The target is a BlaI/MecI/CopY family transcriptional regulator from Clostridium.

Target sequence: MMDLKKLPQTELEVMNLIWSNEETLSTNQVAEIITLQKGWKAGTTATLLKRLIKKDFLSAEKRGKQFYYFPKVEEKEYKSLETKEFLKNIHGNSLTSLVSMLHDTKDILSDEDLEKLDRMIKNR

Starting nanobody, numbered sequentially along the chain: QLQLVESGGGLVQAGGSMRLSCAASGSSSNGADGWHRQAPGKQRELVAAISGRERFYDDSVKGRFTISRDNTKNTVYLQMNSLKVEDTAVYYCARLWGWRDGEAYWGQGTQVTVSS

Predicted complex (target, then binder):
């Protein structure tokens, strides 16, 4: 069983940036984009990068005078774990309970979406 | 003093294209430039950024918008293609000026309205 490490939102914002960008980013580039995105100071971003490395979400490679960051945890992998933890914590690991609640809300989902969910429950 | 002036906004039909320009006066950029937008009733969000040779795009515009910078004109561009009604917003450019604890400087904004 993988060691679950749910990230605080601030660390998740850094991971979202790294996952969304095709090219690797240096420390300065991550800090600059996060400052534009969130208004955080560069020192805050540097601290979050260190934490993510310690948690094995990132590795860093020195290229010249700067570090560049590589994800060790894939976005899909993290989102899957986060979804499982959500179900466990809110609905007692009950997909049926969640789908019932969605079904009872005002027509948020199309008939096609509901059919897809029903198939997912039966195949689970 | 660093001043940022956006231009190029206006009314466009869905599916159309538009290019925004952000002319900076004062200092050349040593950091990153960004384009933000604020739709009615929503928070301002970063749409695209450029830092060195790297470009960032929000998922909602990836593949449709392109940020670029012309350092000889001290101008940052946002090329917007395949525009959607959801792209309707006031667009602001921002520049990080200074190193490390640099300040974000903002333009006054330009309205982009996409009609269906």
């Amino acid at each position: 069983m993988m060691d679950l490490k749910k990230l605080p939102q601030t660390e998740l914002e850094v991971m979202n940036l790294i996952w969304s960008n095709e090219e690797t980013l240096s420390t300065n580039q991550v800090a600059e984009i996060i400052t534009l995105q969130k208004g955080w100071k560069a020192g805050t971003t540097a601290t979050l990068l260190k934490r993510l490395i310690k948690k094995d979400f990132l590795s860093a490679e020195k290229r010249g005078k700067q570090f560049y960051y590589f994800p060790k945890v894939e976005e899909k992998e993290y989102k899957s774990l986060e979804t499982k933890e959500f179900l466990k914590n809110i609905h007692g690991n009950s997909l049926t309970s969640l789908v019932s609640m969605l079904h009872d809300t005002k027509d948020i989902l199309s008939d096609e979406d509901l059919e897809k969910l029903d198939r997912m429950i039966k195949n689970r | 003093q660093l001043q940022l002036v956006e231009s190029g906004g206006g009314l466009v039909q869905a599916g159309g294209s538009m290019r925004l320009s952000c002319a900076a006066s004062g200092s050349s950029s040593n950091g990153a430039d960004g384009w933000h937008r604020q739709a009615p009733g929503k928070q301002r969000e970063l749409v695209a950024a450029i830092s060195g040779r790297e470009r960032f795009y929000d998922d909602s515009v990836k593949g449709r918008f392109t940020i670029s910078r012309d350092n000889t004109k001290n101008t940052v561009y946002l090329q917007m293609n395949s525009l959607k009604v959801e792209d309707t917003a006031v667009y602001y450019c921002a520049r990080l000026w200074g190193w490390r604890d640099g300040e974000a400087y903002w333009g006054q904004g330009t309205q982009v309205t996409v009609s269906s």

All structures and binding outcomes described here are computed predictions, not measurements.

## Design 1

Glu54Arg in the binder's CDR2 and Trp97Glu in its CDR3 are together predicted to be advantageous over the starting nanobody. Glu54 puts a negative charge beside target Glu23. Arginine removes that mismatch, keeps the packing against target Glu23, Leu25 and Gln29, and adds a hydrogen bond to the backbone of target Thr24. This plausibly explains the gain, as position 97 has no stable contact before or after, though neither replacement is tested alone. This design becomes the template, the best so far, on which further replacements are made and judged.

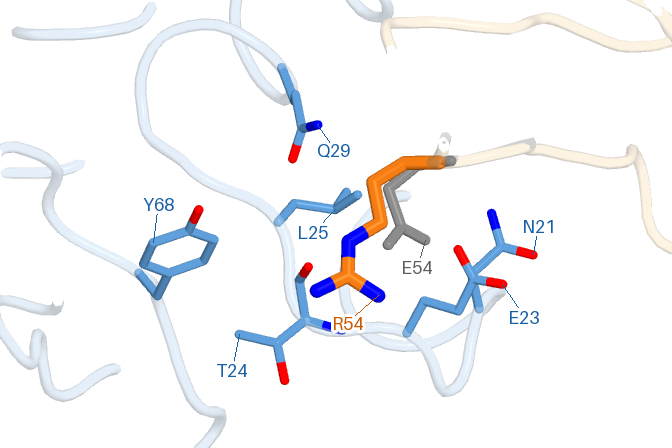
Glu54Arg is shown near target Glu23, Thr24, Leu25 and Gln29, with the old side chain gray, the new one orange and target residues blue. The close-ups each come from a single predicted structure, whose polar contacts are dashed; only those that persist from model to model count as bonds in the text.

## Design 2

With Gly34Val in CDR1 and Ser51Glu in CDR2, the modelled interface deteriorates severely. In the template, Gly34 grazes target Leu36, while Ser51 hydrogen-bonds to target Glu32 and, through its backbone, to Gln29. The variant cannot be placed reliably, so crowding at Leu36 and repulsion from Glu32 are only possible causes.

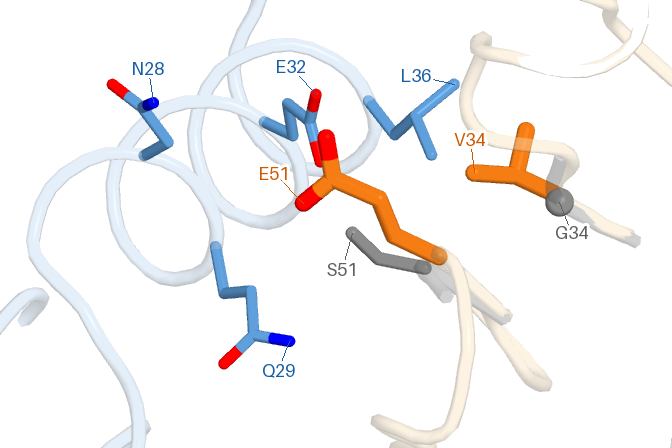
Ser51Glu and Gly34Val are overlaid on the template's pose near target Gln29, Glu32 and Leu36.

## Design 3

Ser51Tyr with Arg55Thr is predicted to be highly damaging, and no dependable binding mode emerges. The template's Arg55 only brushes target Asn21 and Glu23, whereas Ser51 makes hydrogen bonds. A bulky ring in place of the short serine is therefore the likelier problem.

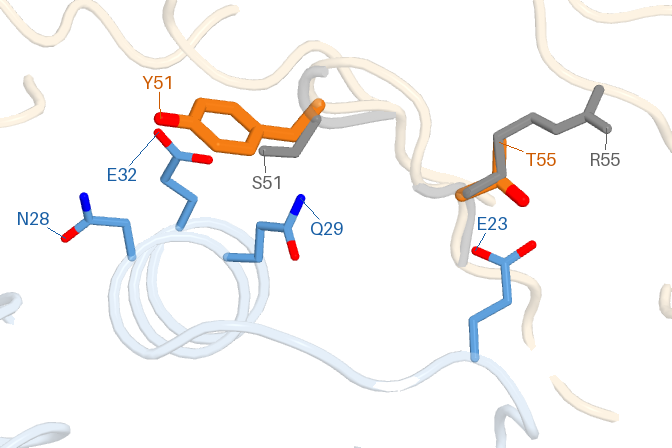
Ser51Tyr and Arg55Thr appear on the template's pose with target Glu23, Gln29 and Glu32.

## Design 4

Combining Ala49Met in CDR2 with Leu96Lys in CDR3 makes the modelled interface deteriorate sharply. In the template, Ala49 lightly touches target Ile33 and Leu36, and Leu96 rests against target Glu32, Thr35 and Leu36. Methionine may need too much room, and lysine brings charge to a hydrophobic contact, but the variant's position is too uncertain to confirm either idea.

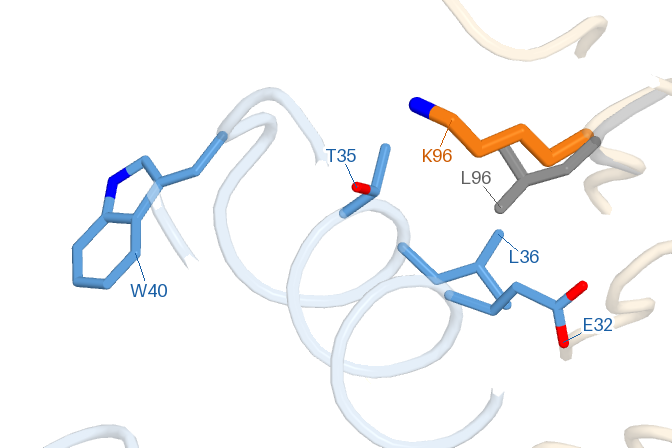
Leu96Lys is superimposed on the template's pose beside target Glu32, Thr35 and Leu36.

## Design 5

Ser51Tyr returns, now with Leu96Phe, and the pair is predicted to be severely damaging. Both original binder residues contact target Glu32, so two aromatic rings may overfill the space along that helix. No trustworthy complex is available to show their contacts.

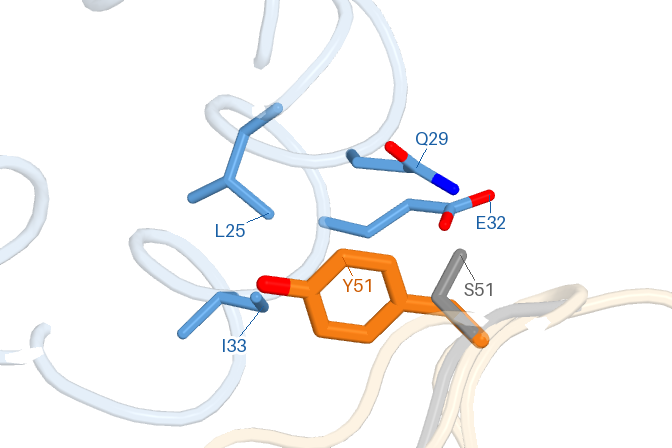
Ser51Tyr is set on the template's pose among target Leu25, Gln29, Glu32 and Ile33.

## Design 6

After Arg53Gly and Arg55Thr in CDR2, the modelled interface improves. Both arginines are peripheral, skimming target Glu23 and, in the case of Arg55, Asn21. Gly53 has no lasting contact and Thr55 still only skims Asn21, but the backbone of binder Gly52 gains a hydrogen bond to target Gln29. The smaller residues may let the loop settle more favorably. Both enter the template, and the presence of Thr55 here strengthens the case against Tyr51 in design 3.

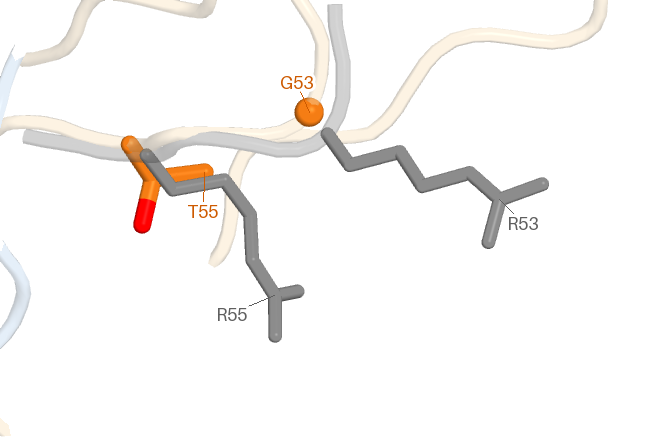
Arg53Gly and Arg55Thr are shown, with no target residue near enough to draw.

## Design 7

Phe56Ile in CDR2 and Gly102His in CDR3 are predicted to be tolerated, leaving the design about level with the template. Ile56 preserves the ring's contacts with target Leu17 and Ile33 and also reaches Asn21 and Leu25, suggesting that this patch accepts an aliphatic side chain. His102, like the glycine, grazes target Thr35, and now Glu32 too, while binder Asp101 loses a hydrogen bond to the backbone of target Ala42. Neither replacement is kept.

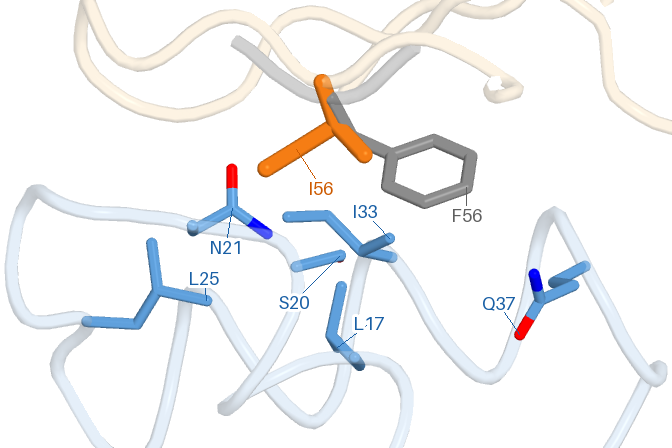
Phe56Ile is drawn with target Leu17, Asn21, Leu25 and Ile33.

## Design 8

Gly34Ile together with Gly52Ser is predicted to be very damaging, and the binder has no well-defined placement. The template's Gly34 lies next to target Leu36, and its Gly52 backbone bonds to target Gln29. Glycine permits close approach and unusual backbone angles, so either added side chain could disturb the fit.

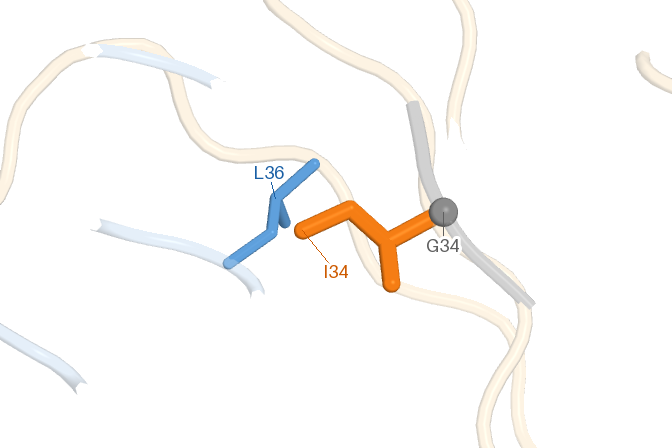
Gly34Ile is overlaid on the template's pose next to target Leu36.

## Design 9

Ser51Thr and Thr55His are jointly predicted to be advantageous. Thr51 retains serine's hydrogen bonds to target Gln29 and Glu32 and, with an extra methyl group, also packs against Ile33. Where Thr55 hardly meets the target, His55 makes backbone hydrogen bonds to target Asn21 and Glu23, plus a side-chain bond to Glu23. These gains appear to outweigh the loss of a salt bridge that binder Arg54 forms with Glu23 in design 6. Both replacements join the template.

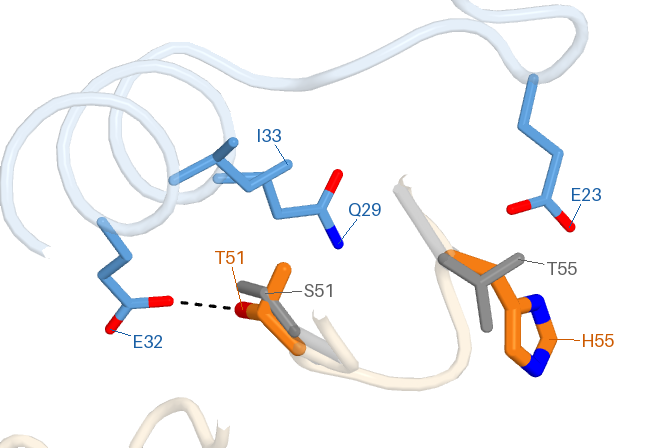
Ser51Thr and Thr55His are shown with target Glu23, Gln29, Glu32 and Ile33.

## Design 10

With His55Asp and Tyr57Arg, the modelled interface deteriorates greatly. Asp55 gives up histidine's hydrogen bonds to target Asn21 and Glu23, keeping only a faint contact with Asn21, and its negative charge probably suits this acidic loop poorly. Arg57 loses tyrosine's marginal contact with Asn21. Binder Arg54 regains its salt bridge to target Glu23, but that does not compensate.

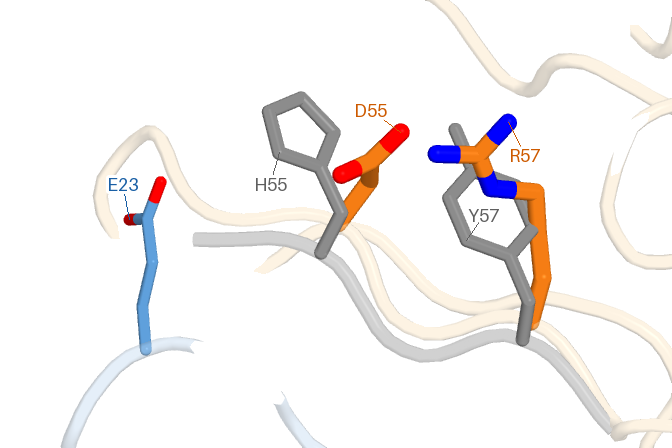
His55Asp and Tyr57Arg appear alongside target Glu23.

## Design 11

The pairing of Arg54Gln and Phe56Leu is predicted to be damaging. Gln54 still contacts target Glu23 and bonds to the Thr24 backbone, but lacks arginine's packing against Leu25 and Gln29. Leu56 holds target Ile33 while trading Leu17 for Asn21 and Leu25. Between them, binder His55 loses its hydrogen bonds to the target, suggesting that its neighbors help position it.

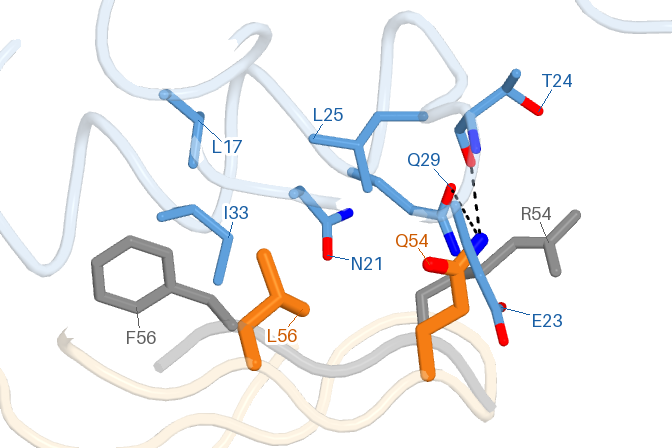
Arg54Gln and Phe56Leu are drawn with target Leu17, Glu23, Thr24, Leu25 and Ile33.

## Design 12

When Gly34Ser accompanies Arg54Asn, the modelled interface deteriorates. Locally both gain: Ser34 meets target Leu36 more fully than glycine does, and Asn54 keeps arginine's contacts while adding a hydrogen bond to target Gln29. Elsewhere, however, binder His36 loses its bond to the backbone of target Leu36, binder Leu46 stops packing against that leucine, and binder His55 loses its side-chain bond to target Glu23. Even a small side chain at 34 may displace the framework's contacts.

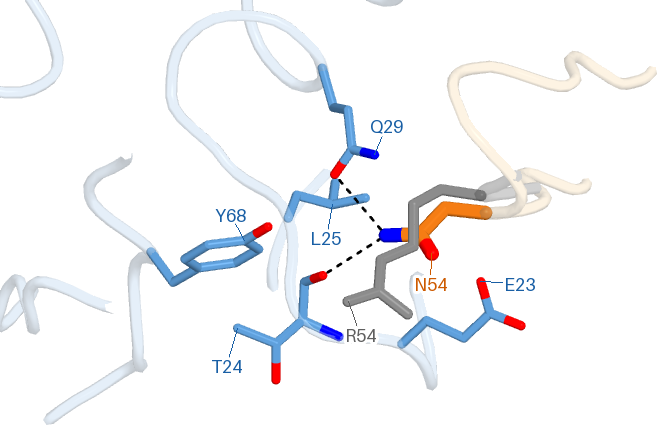
Arg54Asn is shown beside target Glu23, Thr24, Leu25 and Gln29.

## Design 13

Thr51Trp plus Leu96Glu is predicted to be strongly damaging, with no reliable arrangement of the complex. Tryptophan is far larger than threonine and lacks the hydroxyl that bonds to target Glu32. Glutamate at 96 would put negative charge where leucine lies against that same acidic residue. Either could account for the result.

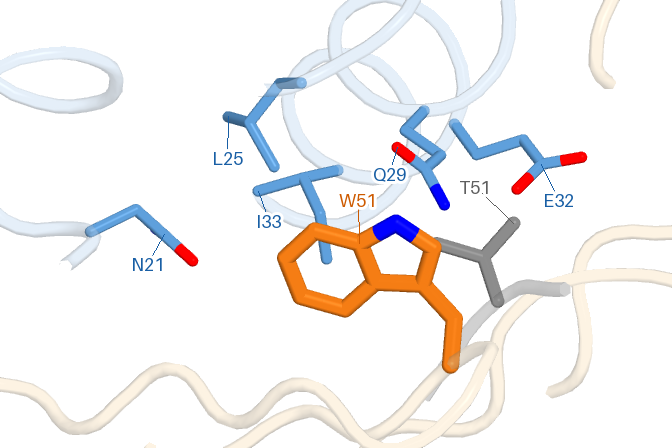
Thr51Trp appears with target Leu25, Gln29, Glu32 and Ile33.

## Design 14

Under Gly34Leu and Arg54Tyr, the modelled interface deteriorates drastically, and the binder's placement is unresolved. Leucine may not fit where glycine approaches target Leu36, in line with the valine and isoleucine variants. Tyrosine could also upset arginine's contacts along target Glu23, Thr24 and Leu25.

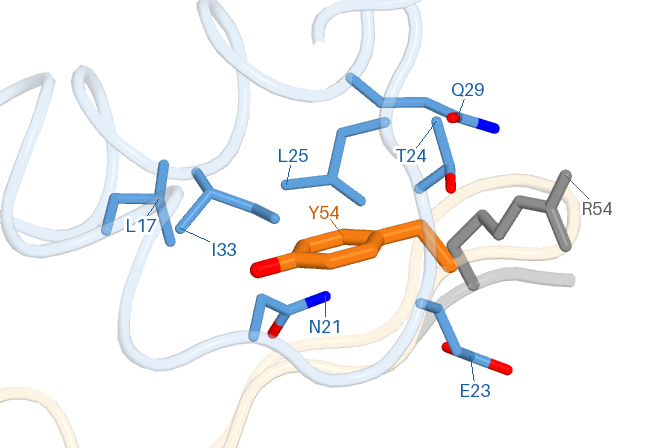
Arg54Tyr is laid over the template's pose near target Glu23, Thr24, Leu25 and Gln29.

## Design 15

Phe56Ser, combined with Trp99Leu in CDR3, is predicted to be highly damaging and yields no credible docking position. Trp99 has only a glancing contact with target Asn28, while Phe56 covers target Leu17 and Ile33. Leaving that hydrophobic patch to a small polar serine seems the larger cost, although tryptophan could also support its own loop.

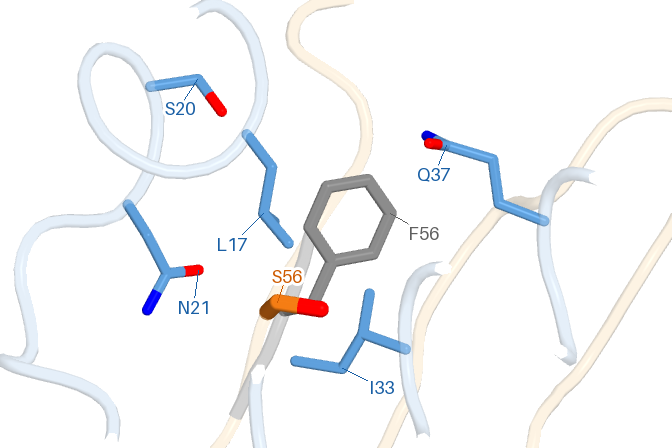
Phe56Ser is placed on the template's pose with target Leu17, Asn21, Ile33 and Gln37.

## Design 16

Arg54Val with Phe56Tyr is predicted to be tolerated, with little net change. Val54 maintains the packing against target Glu23, Leu25 and Gln29 without the bond to Thr24, so a positive charge here appears dispensable. Tyr56 stays on target Leu17 and Ile33 and adds a hydrogen bond to Gln37. That may offset other losses: the binder's Thr51 backbone bond to target Gln29 and part of the His55 bonding to target Asn21 and Glu23. The template is unchanged.

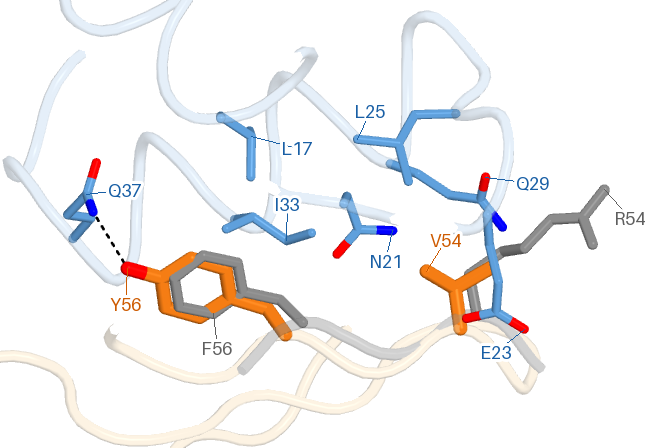
Arg54Val and Phe56Tyr are shown among target Leu17, Glu23, Leu25, Ile33 and Gln37.

## Design 17

With Ala32Tyr in CDR1 and His55Tyr in CDR2, the modelled interface deteriorates steeply. In the template, the binder's small Ala32 sits against target Glu32, and His55 bonds to target Asn21 and Glu23. Tyrosine could crowd the first site or spoil the bonding geometry at the second, but the complex is too poorly defined to tell.

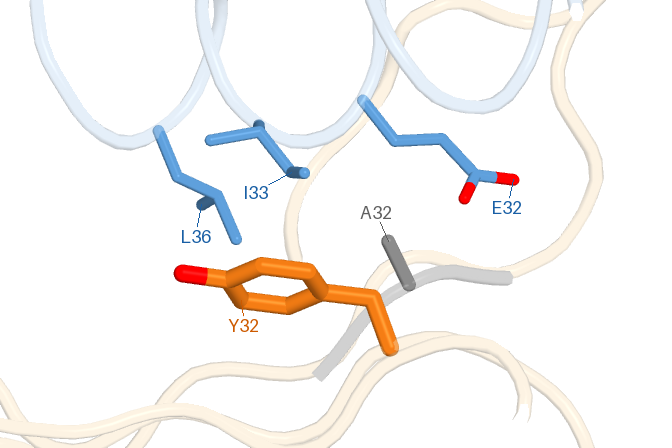
Ala32Tyr is superimposed on the template's pose by target Glu32, Ile33 and Leu36.

## Design 18

Ala32Lys and Arg54Thr together are predicted to be damaging. Lys32 packs against target Glu32 as alanine does, forming no salt bridge despite the opposite charges. Thr54 hydrogen-bonds to target Glu23 and still touches Gln29, but gives up Thr24 and Leu25. Binder Thr51 now merely packs against target Glu32, losing its hydrogen bond there and its packing on Gln29 and Ile33, which may explain much of the decline.

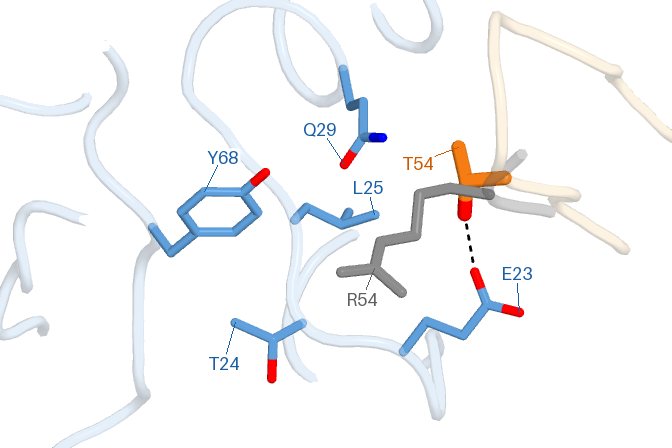
Arg54Thr is drawn near target Glu23, Thr24, Leu25 and Gln29.

## Design 19

Pairing Arg54Tyr with Trp99Tyr causes the modelled interface to deteriorate. Tyr54 keeps target Glu23 and Leu25, bonds to Asn21 and reaches Ile33, but abandons arginine's contacts with Thr24 and Gln29. Binder His55 loses its hydrogen bonds to the target, perhaps displaced by the ring, and Tyr99 lacks tryptophan's light touch on target Asn28. Because Tyr54 allows a defined complex here, Leu34 is the likelier source of the larger loss in design 14.

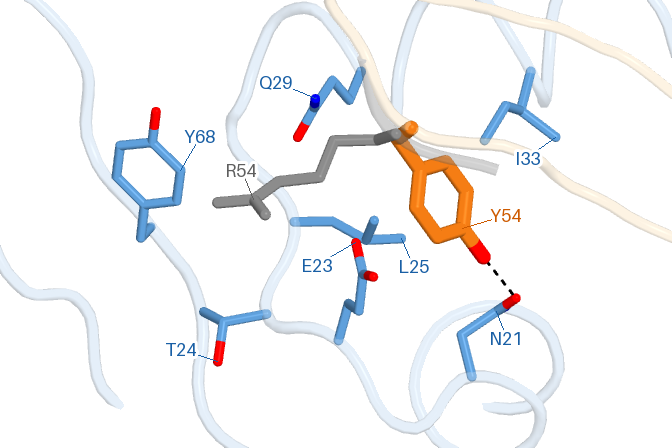
Arg54Tyr is shown with target Asn21, Glu23, Leu25 and Ile33.

## What the predictions favor

Design 9 is the best overall, carrying Ser51Thr, Arg53Gly, Glu54Arg, Arg55His and Trp97Glu relative to the starting nanobody. Its modelled interface is far better than the starting one and is predicted with moderate confidence.

Final sequence: QLQLVESGGGLVQAGGSMRLSCAASGSSSNGADGWHRQAPGKQRELVAAITGGRHFYDDSVKGRFTISRDNTKNTVYLQMNSLKVEDTAVYYCARLEGWRDGEAYWGQGTQVTVSS

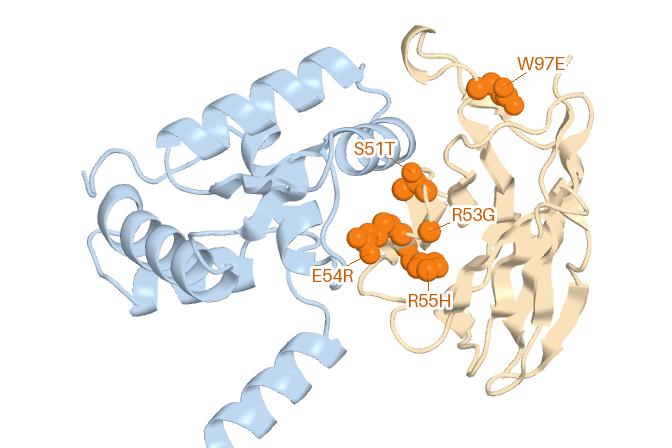
The whole final complex is shown with the target pale blue, the binder pale orange and side chains that differ from the start as orange spheres.

The predictions favor a binder whose CDR2 spans the target's Asn21 to Leu25 loop and the helix bearing Gln29, Glu32 and Ile33. Binder position 51 suits a small hydroxyl side chain, with threonine in the best design, followed by glycines at 52 and 53. Position 54 suits a non-acidic residue that packs against target Glu23, Leu25 and Gln29: arginine, or valine when paired with Tyr56. Histidine at 55 supplies hydrogen bonds to the target loop, and position 56 calls for a hydrophobic side chain covering target Leu17 and Ile33, such as phenylalanine or, in the pairs tested, isoleucine or tyrosine.

Binder Ala32 and Leu96 complete the packing along the helix. In the framework, His36 and Leu46 hold target Leu36, and Lys62 bonds to the backbone of target Ser20.

Since every design changes two positions, the cautions remain inferences. The predictions disfavor adding a side chain at binder position 34, bulk at 32 or 51, acidic residues facing target Glu23 or Glu32, a small polar residue at 56, and charged or aromatic residues at 96. They also suggest checking the surroundings of each replacement, because a new local contact often comes with lost hydrogen bonds at binder His36, Thr51 or His55.